User: A loop phenylalanine, beside an alanine-rich helical stretch, marks this site on diadenosine tetraphosphate hydrolase.

The target: MTACLPCELEEADAAAVVYRDDTWSCEIASGYDVPGWFILRLRRHAEGWSGATAEELAGFGPLSQRLVAAIQQATDAPTVYFLSFGENYPHFHFLVITRPADLPPELKGAAILAQRAEHRDLDAALAGGAEVRAALAVSPL

The starting 71-residue minibinder: HLSKAERAAAEEYRKQERLTSLIIKLVKSDGADFLNGKVAKLKRLLKEAKTDPSILPQVKAAQMEILVHFV

Modelled complex:
């Protein structure tokens, strides 16, 4: 019934794309539109960790480290969360969430997903994505 | 005058009440009607937890049962 939203991000506007290579892509989390939320996805529709090849996974660690550094540089956030449940969309992806220093205590951890109820701002999400994209361009691996 | 333990339980209840209100907004804004039963369970458990802090772990579990659908 539900379309594959990670696959649909392949057609995202260039303004939403933070990083893209032949294997991995990172976009702002379009449709959620929370500033500081990103989707890091395998570009191929592979389902879960076990669906990815060793060659595809080889770049995951270095890319993720680089992405976290760029987010922290752009936002000064003390922590970046990676969440991957795969229950709605089995396409291998992570929701990558900037965890700000002033996060209300009731939103710590997985509860941060409730942030979407009150913190949607597409323009701010795009601006934050541009900052991260710029930080990635200055600090290559 | 509340004891230290009673103040801690009241503070935890207020945190879970705030998180529950956000979860309800999220379910409604996403049109996730399939979660309405879980929301009703969460609301019932939160009400019980107001006077019985031993219920608070069940409130947390009910919150997480809903939130996993938004990743």
């Amino acid at each position: 019934m539900t379309a594959c939203l990670p696959c649909e991000l392949e057609e995202a506007d260039a303004a939403a794309v933070v990083y893209r290579d032949d294997t991995w892509s990172c976009e702002i989390a379009s449709g959620y539109d929370v500033p500081g939320w990103f989707i890091l996805r395998l570009r191929r529709h592979a389902e879960g960790w076990s669906g990815a090849t060793a060659e595809e996974l080889a770049g995951f660690g270095p890319l993720s480290q680089r992405l976290v550094a760029a987010i922290q540089q752009a936002t000064d956030a003390p922590t970046v969360y990676f969440l991957s449940f795969g229950e709605n969309y089995p396409h291998f992806h992570f929701l990558v969430i900037t965890r700000p220093a002033d996060l209300p205590p009731e939103l710590k951890g997985a509860a941060i997903l409730a942030q979407r109820a009150e913190h949607r701002d597409l323009d701010a999400a795009l601006a934050g994505g541009a900052e991260v994209r710029a930080a990635l361009a200055v600090s290559p691996l | 005058h509340l004891s230290k333990a009673e103040r801690a339980a009241a503070e935890e209840y207020r945190k879970q009440e705030r998180l529950t209100s956000l979860i309800i907004k999220l379910v409604k804004s996403d049109g996730a009607d399939f979660l309405n039963g879980k929301v009703a369970k969460l609301k019932r458990l939160l009400k019980e937890a107001k006077t019985d802090p031993s219920i608070l772990p069940q409130v947390k579990a009910a919150q997480m049962e809903i939130l996993v659908h938004f990743v």

How do they meet?

Model: All structures and binding effects here are computed, not measured. The binder's first helix lies along the target from Pro105 to Arg120, with leucines in the middle and salt bridges at either end. Its third helix and tail reach target Phe85, Asn88, Ala111, Leu113 and Ala114. This is our first baseline, the best design so far.

User: Does L19M bind more tightly or more loosely than the baseline?

Model: More loosely, by prediction. Leu19, in the first helix, rests against target Ala111. Methionine is longer and more flexible and may fit less snugly, but there is no reliable model of that complex. Leucine stays.

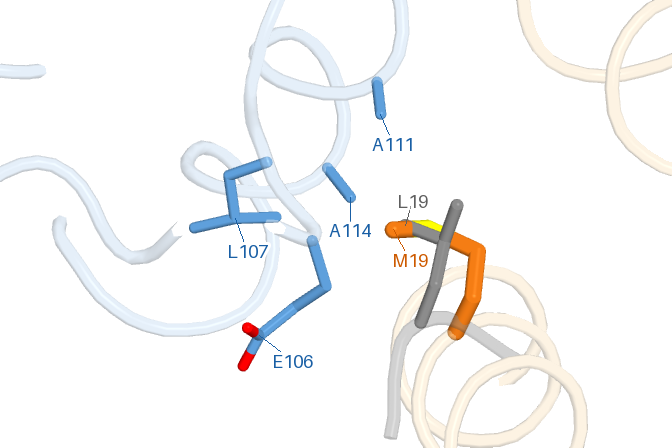
L19M, with the old side chain gray, the new one orange, and target Glu106, Leu107, Ala111 and Ala114 blue. In every panel, a dashed line is a polar contact in that particular model; some don't hold up in repeat predictions, and the text doesn't count them.

User: Is binding gained or reduced with H69Q?

Model: Neither; predicted binding is unchanged. This third-helix position hydrogen-bonds to target Asn88 with either residue. The bond involves backbone, which may explain the tolerance. The baseline stands.

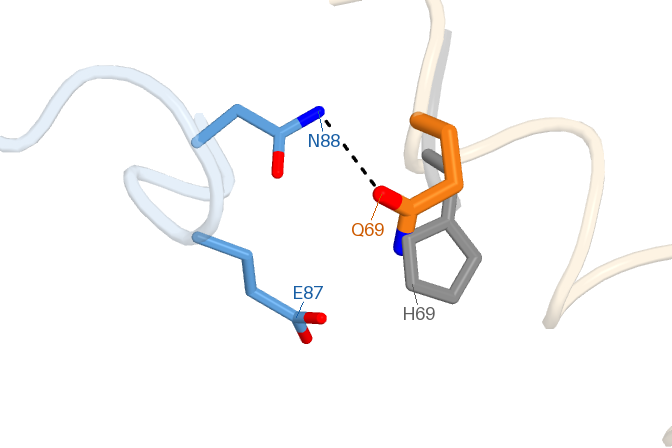
H69Q beside target Glu87 and Asn88.

User: Does L26H sacrifice binding strength?

Model: Yes, predicted strength falls. Leu26, in the first helix, lies against target Arg116. A polar ring may suit the arginine's hydrocarbon stem less well, though the design cannot be placed confidently. The change is dropped.

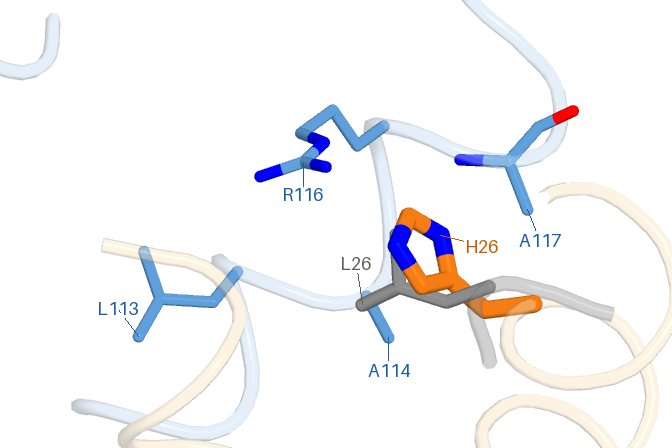
L26H near target Leu113, Ala114, Arg116 and Ala117.

User: After R18H, does the binder bind more or less avidly?

Model: More avidly, the prediction suggests. In the first helix, Arg18's salt bridge to target Glu106 becomes a hydrogen bond from His18, with packing retained. Binder Lys25 gains contact with target Ala117, while binder His69 loses its bond to Asn88. A compact partner may suit Glu106 better than a long, charged one. R18H joins the baseline.

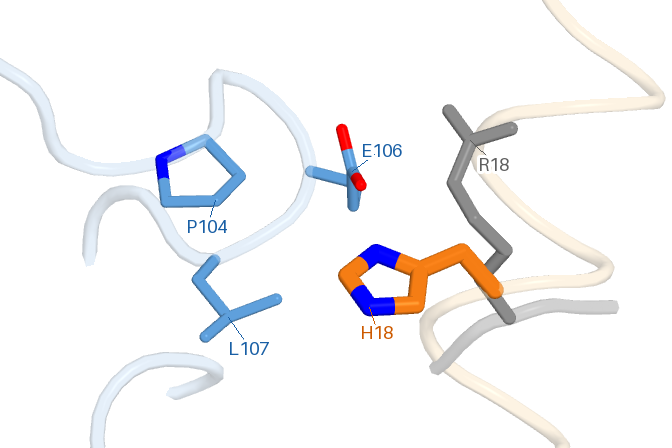
R18H with target Pro104, Glu106 and Leu107.

User: Verdict on S29G/L67V/F70P?

Model: Neutral for predicted binding. First-helix Ser29 only grazes target Arg120, so glycine gives up little. In the third helix, Val67 keeps target Leu113 and Ala114, loses Ala111 and adds a backbone hydrogen bond to Arg116. Pro70 trades faint contacts with target Leu113 and Arg116 for packing against Asn88, and binder Leu26 picks up Ala114. Gains and losses may cancel; none of these changes is kept.

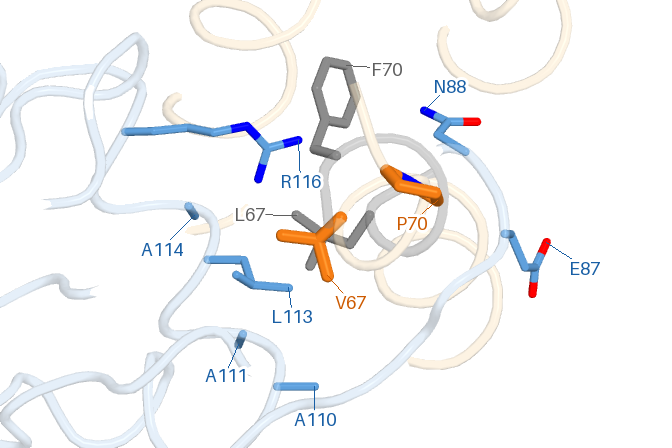
L67V and F70P near target Asn88, Ala111, Leu113, Ala114 and Arg116.

User: Is H18I/L19F/V71W tighter or looser?

Model: Far looser in the prediction. Isoleucine cannot make His18's side-chain hydrogen bond to target Glu106. The larger rings may crowd the places where binder Leu19 meets Glu106 and Ala111, and where the terminal Val71 meets Phe85 and Leu113. With combined changes and no trustworthy structure, the cause stays open. All are dropped.

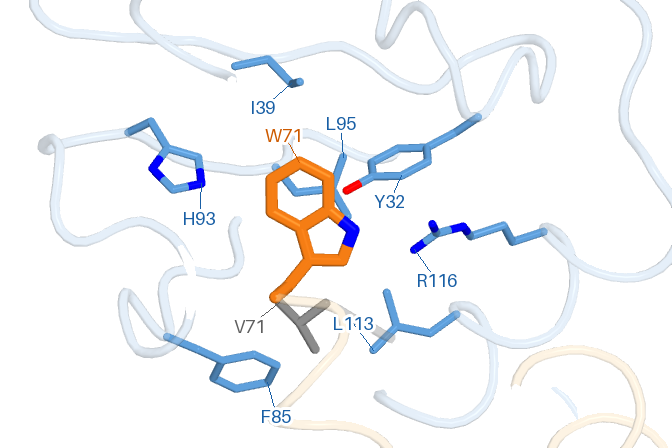
V71W among target Tyr32, Phe85, Leu95 and Leu113.

User: Is binding gained or reduced with E48A?

Model: Neither, as computed. This second-helix position makes no lasting target contact with either side chain, which probably explains it. The baseline keeps Glu48.

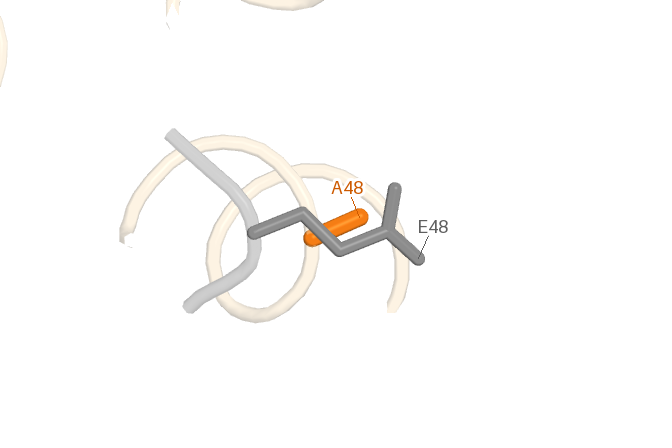
E48A, with no target residue close enough to draw.

User: Does K15V/L26F/D30F sacrifice strength?

Model: Yes, a great deal of predicted strength. Along the baseline's first helix, Lys15 touches target Pro105 and Glu106, Leu26 touches Arg116, and Asp30 pairs with Arg116 and Arg120. Phenylalanine cannot form those salt bridges, and two new rings may crowd the area, but no dependable model shows which change matters. The baseline holds.

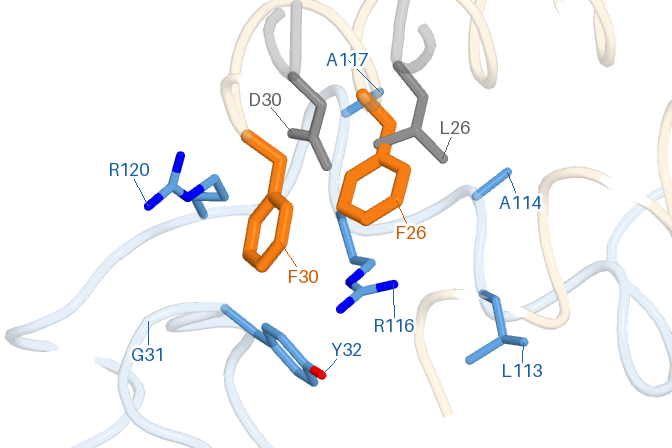
L26F and D30F near target Tyr32, Arg116, Ala117 and Arg120.

User: With His18 now present, does L19M bind more or less avidly?

Model: Much less avidly, by prediction. Binder Leu19 here touches both target Glu106 and Ala111, and methionine again leaves the binder's placement uncertain. Losses in both backgrounds suggest that leucine's branched shape matters, and it stays.

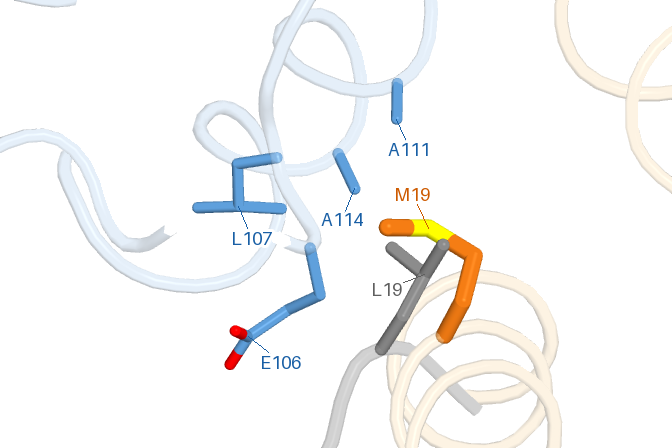
L19M beside target Glu106, Leu107, Ala111 and Ala114.

User: Verdict on K15Q/H69Q/F70M?

Model: Beneficial for predicted binding. Binder Gln15 keeps target Glu106 but lets go of Pro105. Where His69 and Phe70 only brush the target, Gln69 and Met70 make backbone hydrogen bonds to Asn88 and Arg116, respectively. The third helix's end may sit better, although H69Q alone is neutral in the starting design and no single change can take credit. All three enter the baseline.

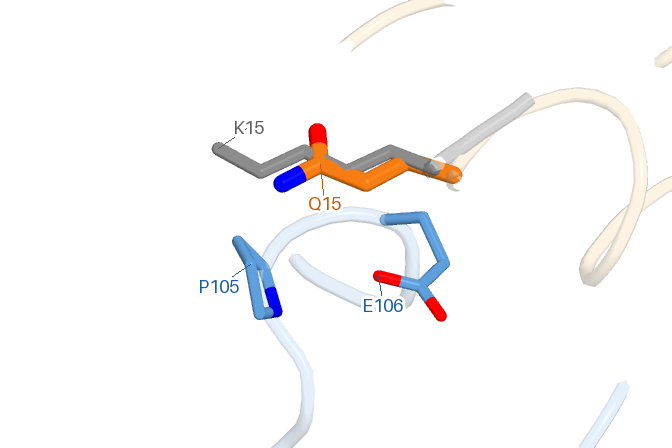
K15Q with target Pro105 and Glu106.

User: Does L26M bind more tightly or more loosely?

Model: Far more loosely, as modelled. Met26 keeps leucine's contacts with target Arg116 and Ala117 and adds Ala114. Binder Asp30 also gains a salt bridge to Arg120, and Met70 leans on Arg116. However, binder Met64 loses target Ala111, and Leu67 loses Leu113 and Ala114. The longer side chain may displace the third helix from its hydrophobic patch. Leu26 remains.

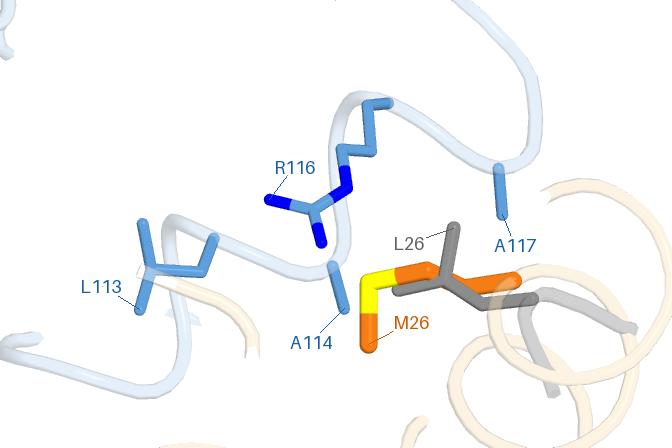
L26M against target Leu113, Ala114, Arg116 and Ala117.

User: Is binding gained or reduced with K25S/D30S/V68K?

Model: Greatly reduced, the prediction says. The first helix loses Lys25's salt bridge to target Glu118 and Asp30's to Arg116, leaving serines that scarcely reach the surface. In the third helix, Val68's packing against target Phe85 gives way to glancing lysine contacts. Each loss could contribute, and none of the changes is kept.

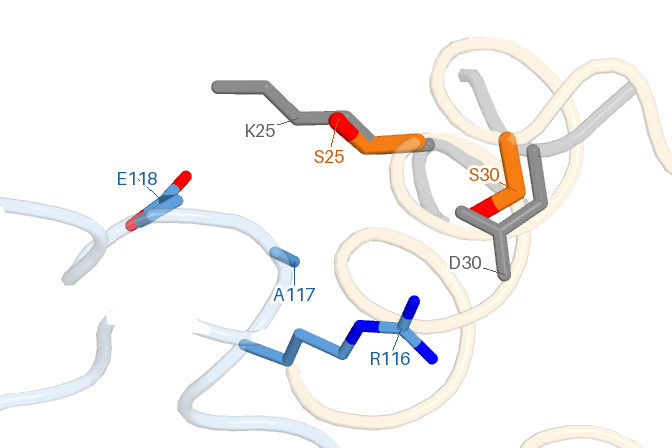
K25S and D30S near target Arg116, Ala117 and Glu118.

User: Does D30E sacrifice strength?

Model: Yes, computed strength drops. Glu30 pairs with target Arg120 as well as aspartate's partner Arg116, but binder Gln69 loses its backbone bond to Asn88. The extra reach may shift the binder at a cost elsewhere. Asp30 stays.

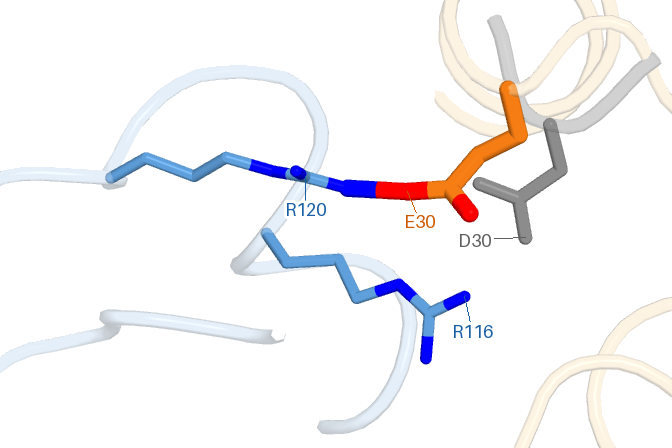
D30E with target Arg116 and Arg120.

User: After V71D, is binding more or less avid?

Model: Less avid, it is predicted. At the binder's tip, Asp71 retains target Leu113 and the backbone bond to Asn88, and adds a hydrogen bond to Tyr32, but loses valine's contact with Phe85. Binder Leu26 also gains Ala114. Placing a charge in these hydrophobic surroundings probably costs more than the new contacts return. Val71 remains.

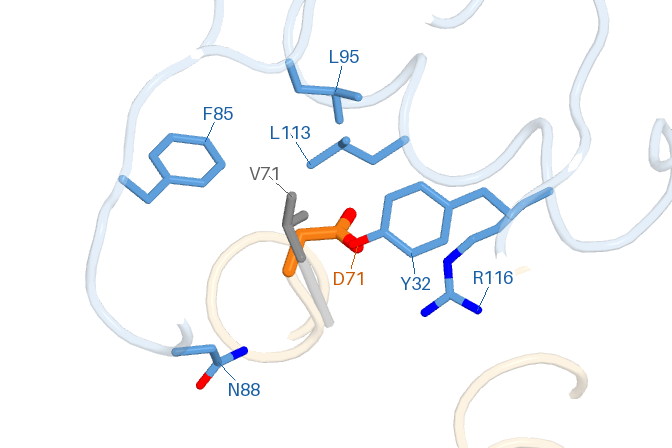
V71D among target Tyr32, Phe85, Asn88 and Leu113.

User: Verdict on V68P?

Model: Beneficial, as computed. Pro68 rests on target Phe85 just as valine does, while binder Val71 now also reaches Tyr32 and Leu95. Proline often disrupts helices, but near this helix's end it may steer the tail into the hydrophobic pocket. V68P joins the baseline.

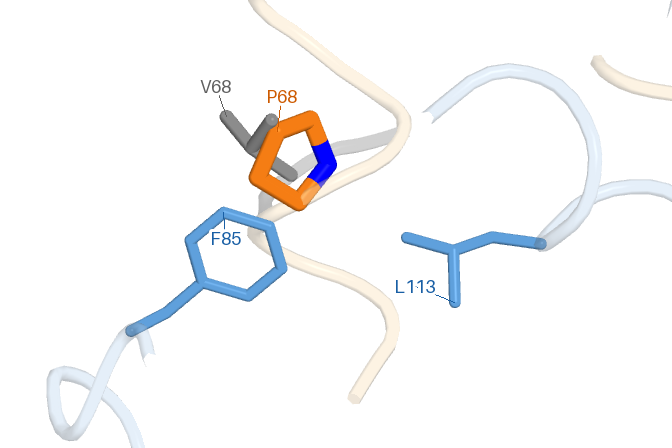
V68P beside target Phe85 and Leu113.

User: Is L19I/P68I/V71L tighter or looser?

Model: Far looser, by prediction. Ile19 loses target Ala111, Ile68 still meets Phe85, and Leu71 loses Tyr32 and Leu95. Binder His18, Leu22 and Leu67 lose packing against target Glu106, Leu107 and Ala111, respectively. New contacts from binder Asp30 to Arg120 and Met64 to Ala110 apparently cannot compensate. All three changes are hydrophobic, so shape probably matters, though their effects cannot be separated. The baseline stands.

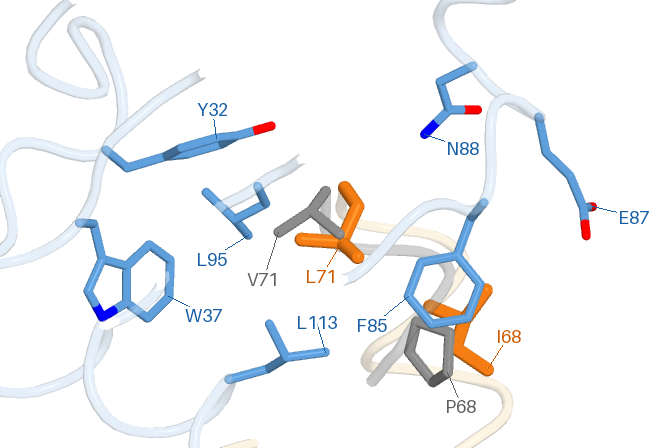
V71L and P68I near target Tyr32, Phe85, Leu95 and Leu113.

User: Which design is best overall?

Model: The one carrying K15Q/R18H/V68P/H69Q/F70M. It is predicted to bind far better than the start, with a confidently modelled interface.

Its sequence: HLSKAERAAAEEYRQQEHLTSLIIKLVKSDGADFLNGKVAKLKRLLKEAKTDPSILPQVKAAQMEILPQMV

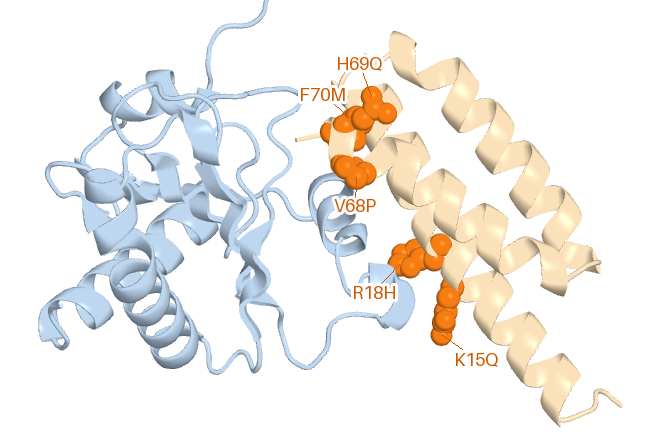
The final complex, with the target pale blue, the binder pale orange and side chains that differ from the start as orange spheres.

User: What does this target want from a binder?

Model: On the binder's first helix, the predictions favor histidine at 18 for target Glu106, and leucines at 19 and 26 against Ala111 and Arg116. Binder Leu22 packs between them, though no alternative is tried. Lys25 and Asp30 supply opposite charges to target Glu118 and Arg116, with aspartate preferred over glutamate.

At the other end, the favored design covers target Ala111, Leu113 and Ala114 with hydrophobic Met64 and Leu67, and sets Pro68 on Phe85. Binder positions 69 to 71 make backbone hydrogen bonds, and the small Val71 nestles among target Tyr32, Phe85, Leu95 and Leu113.

The predictions disfavor methionine at 19 or 26, histidine at 26 and aspartate at 71, along with combinations that add bulky rings or strip the salt bridges. An added contact is worth judging by what the rest of the interface loses.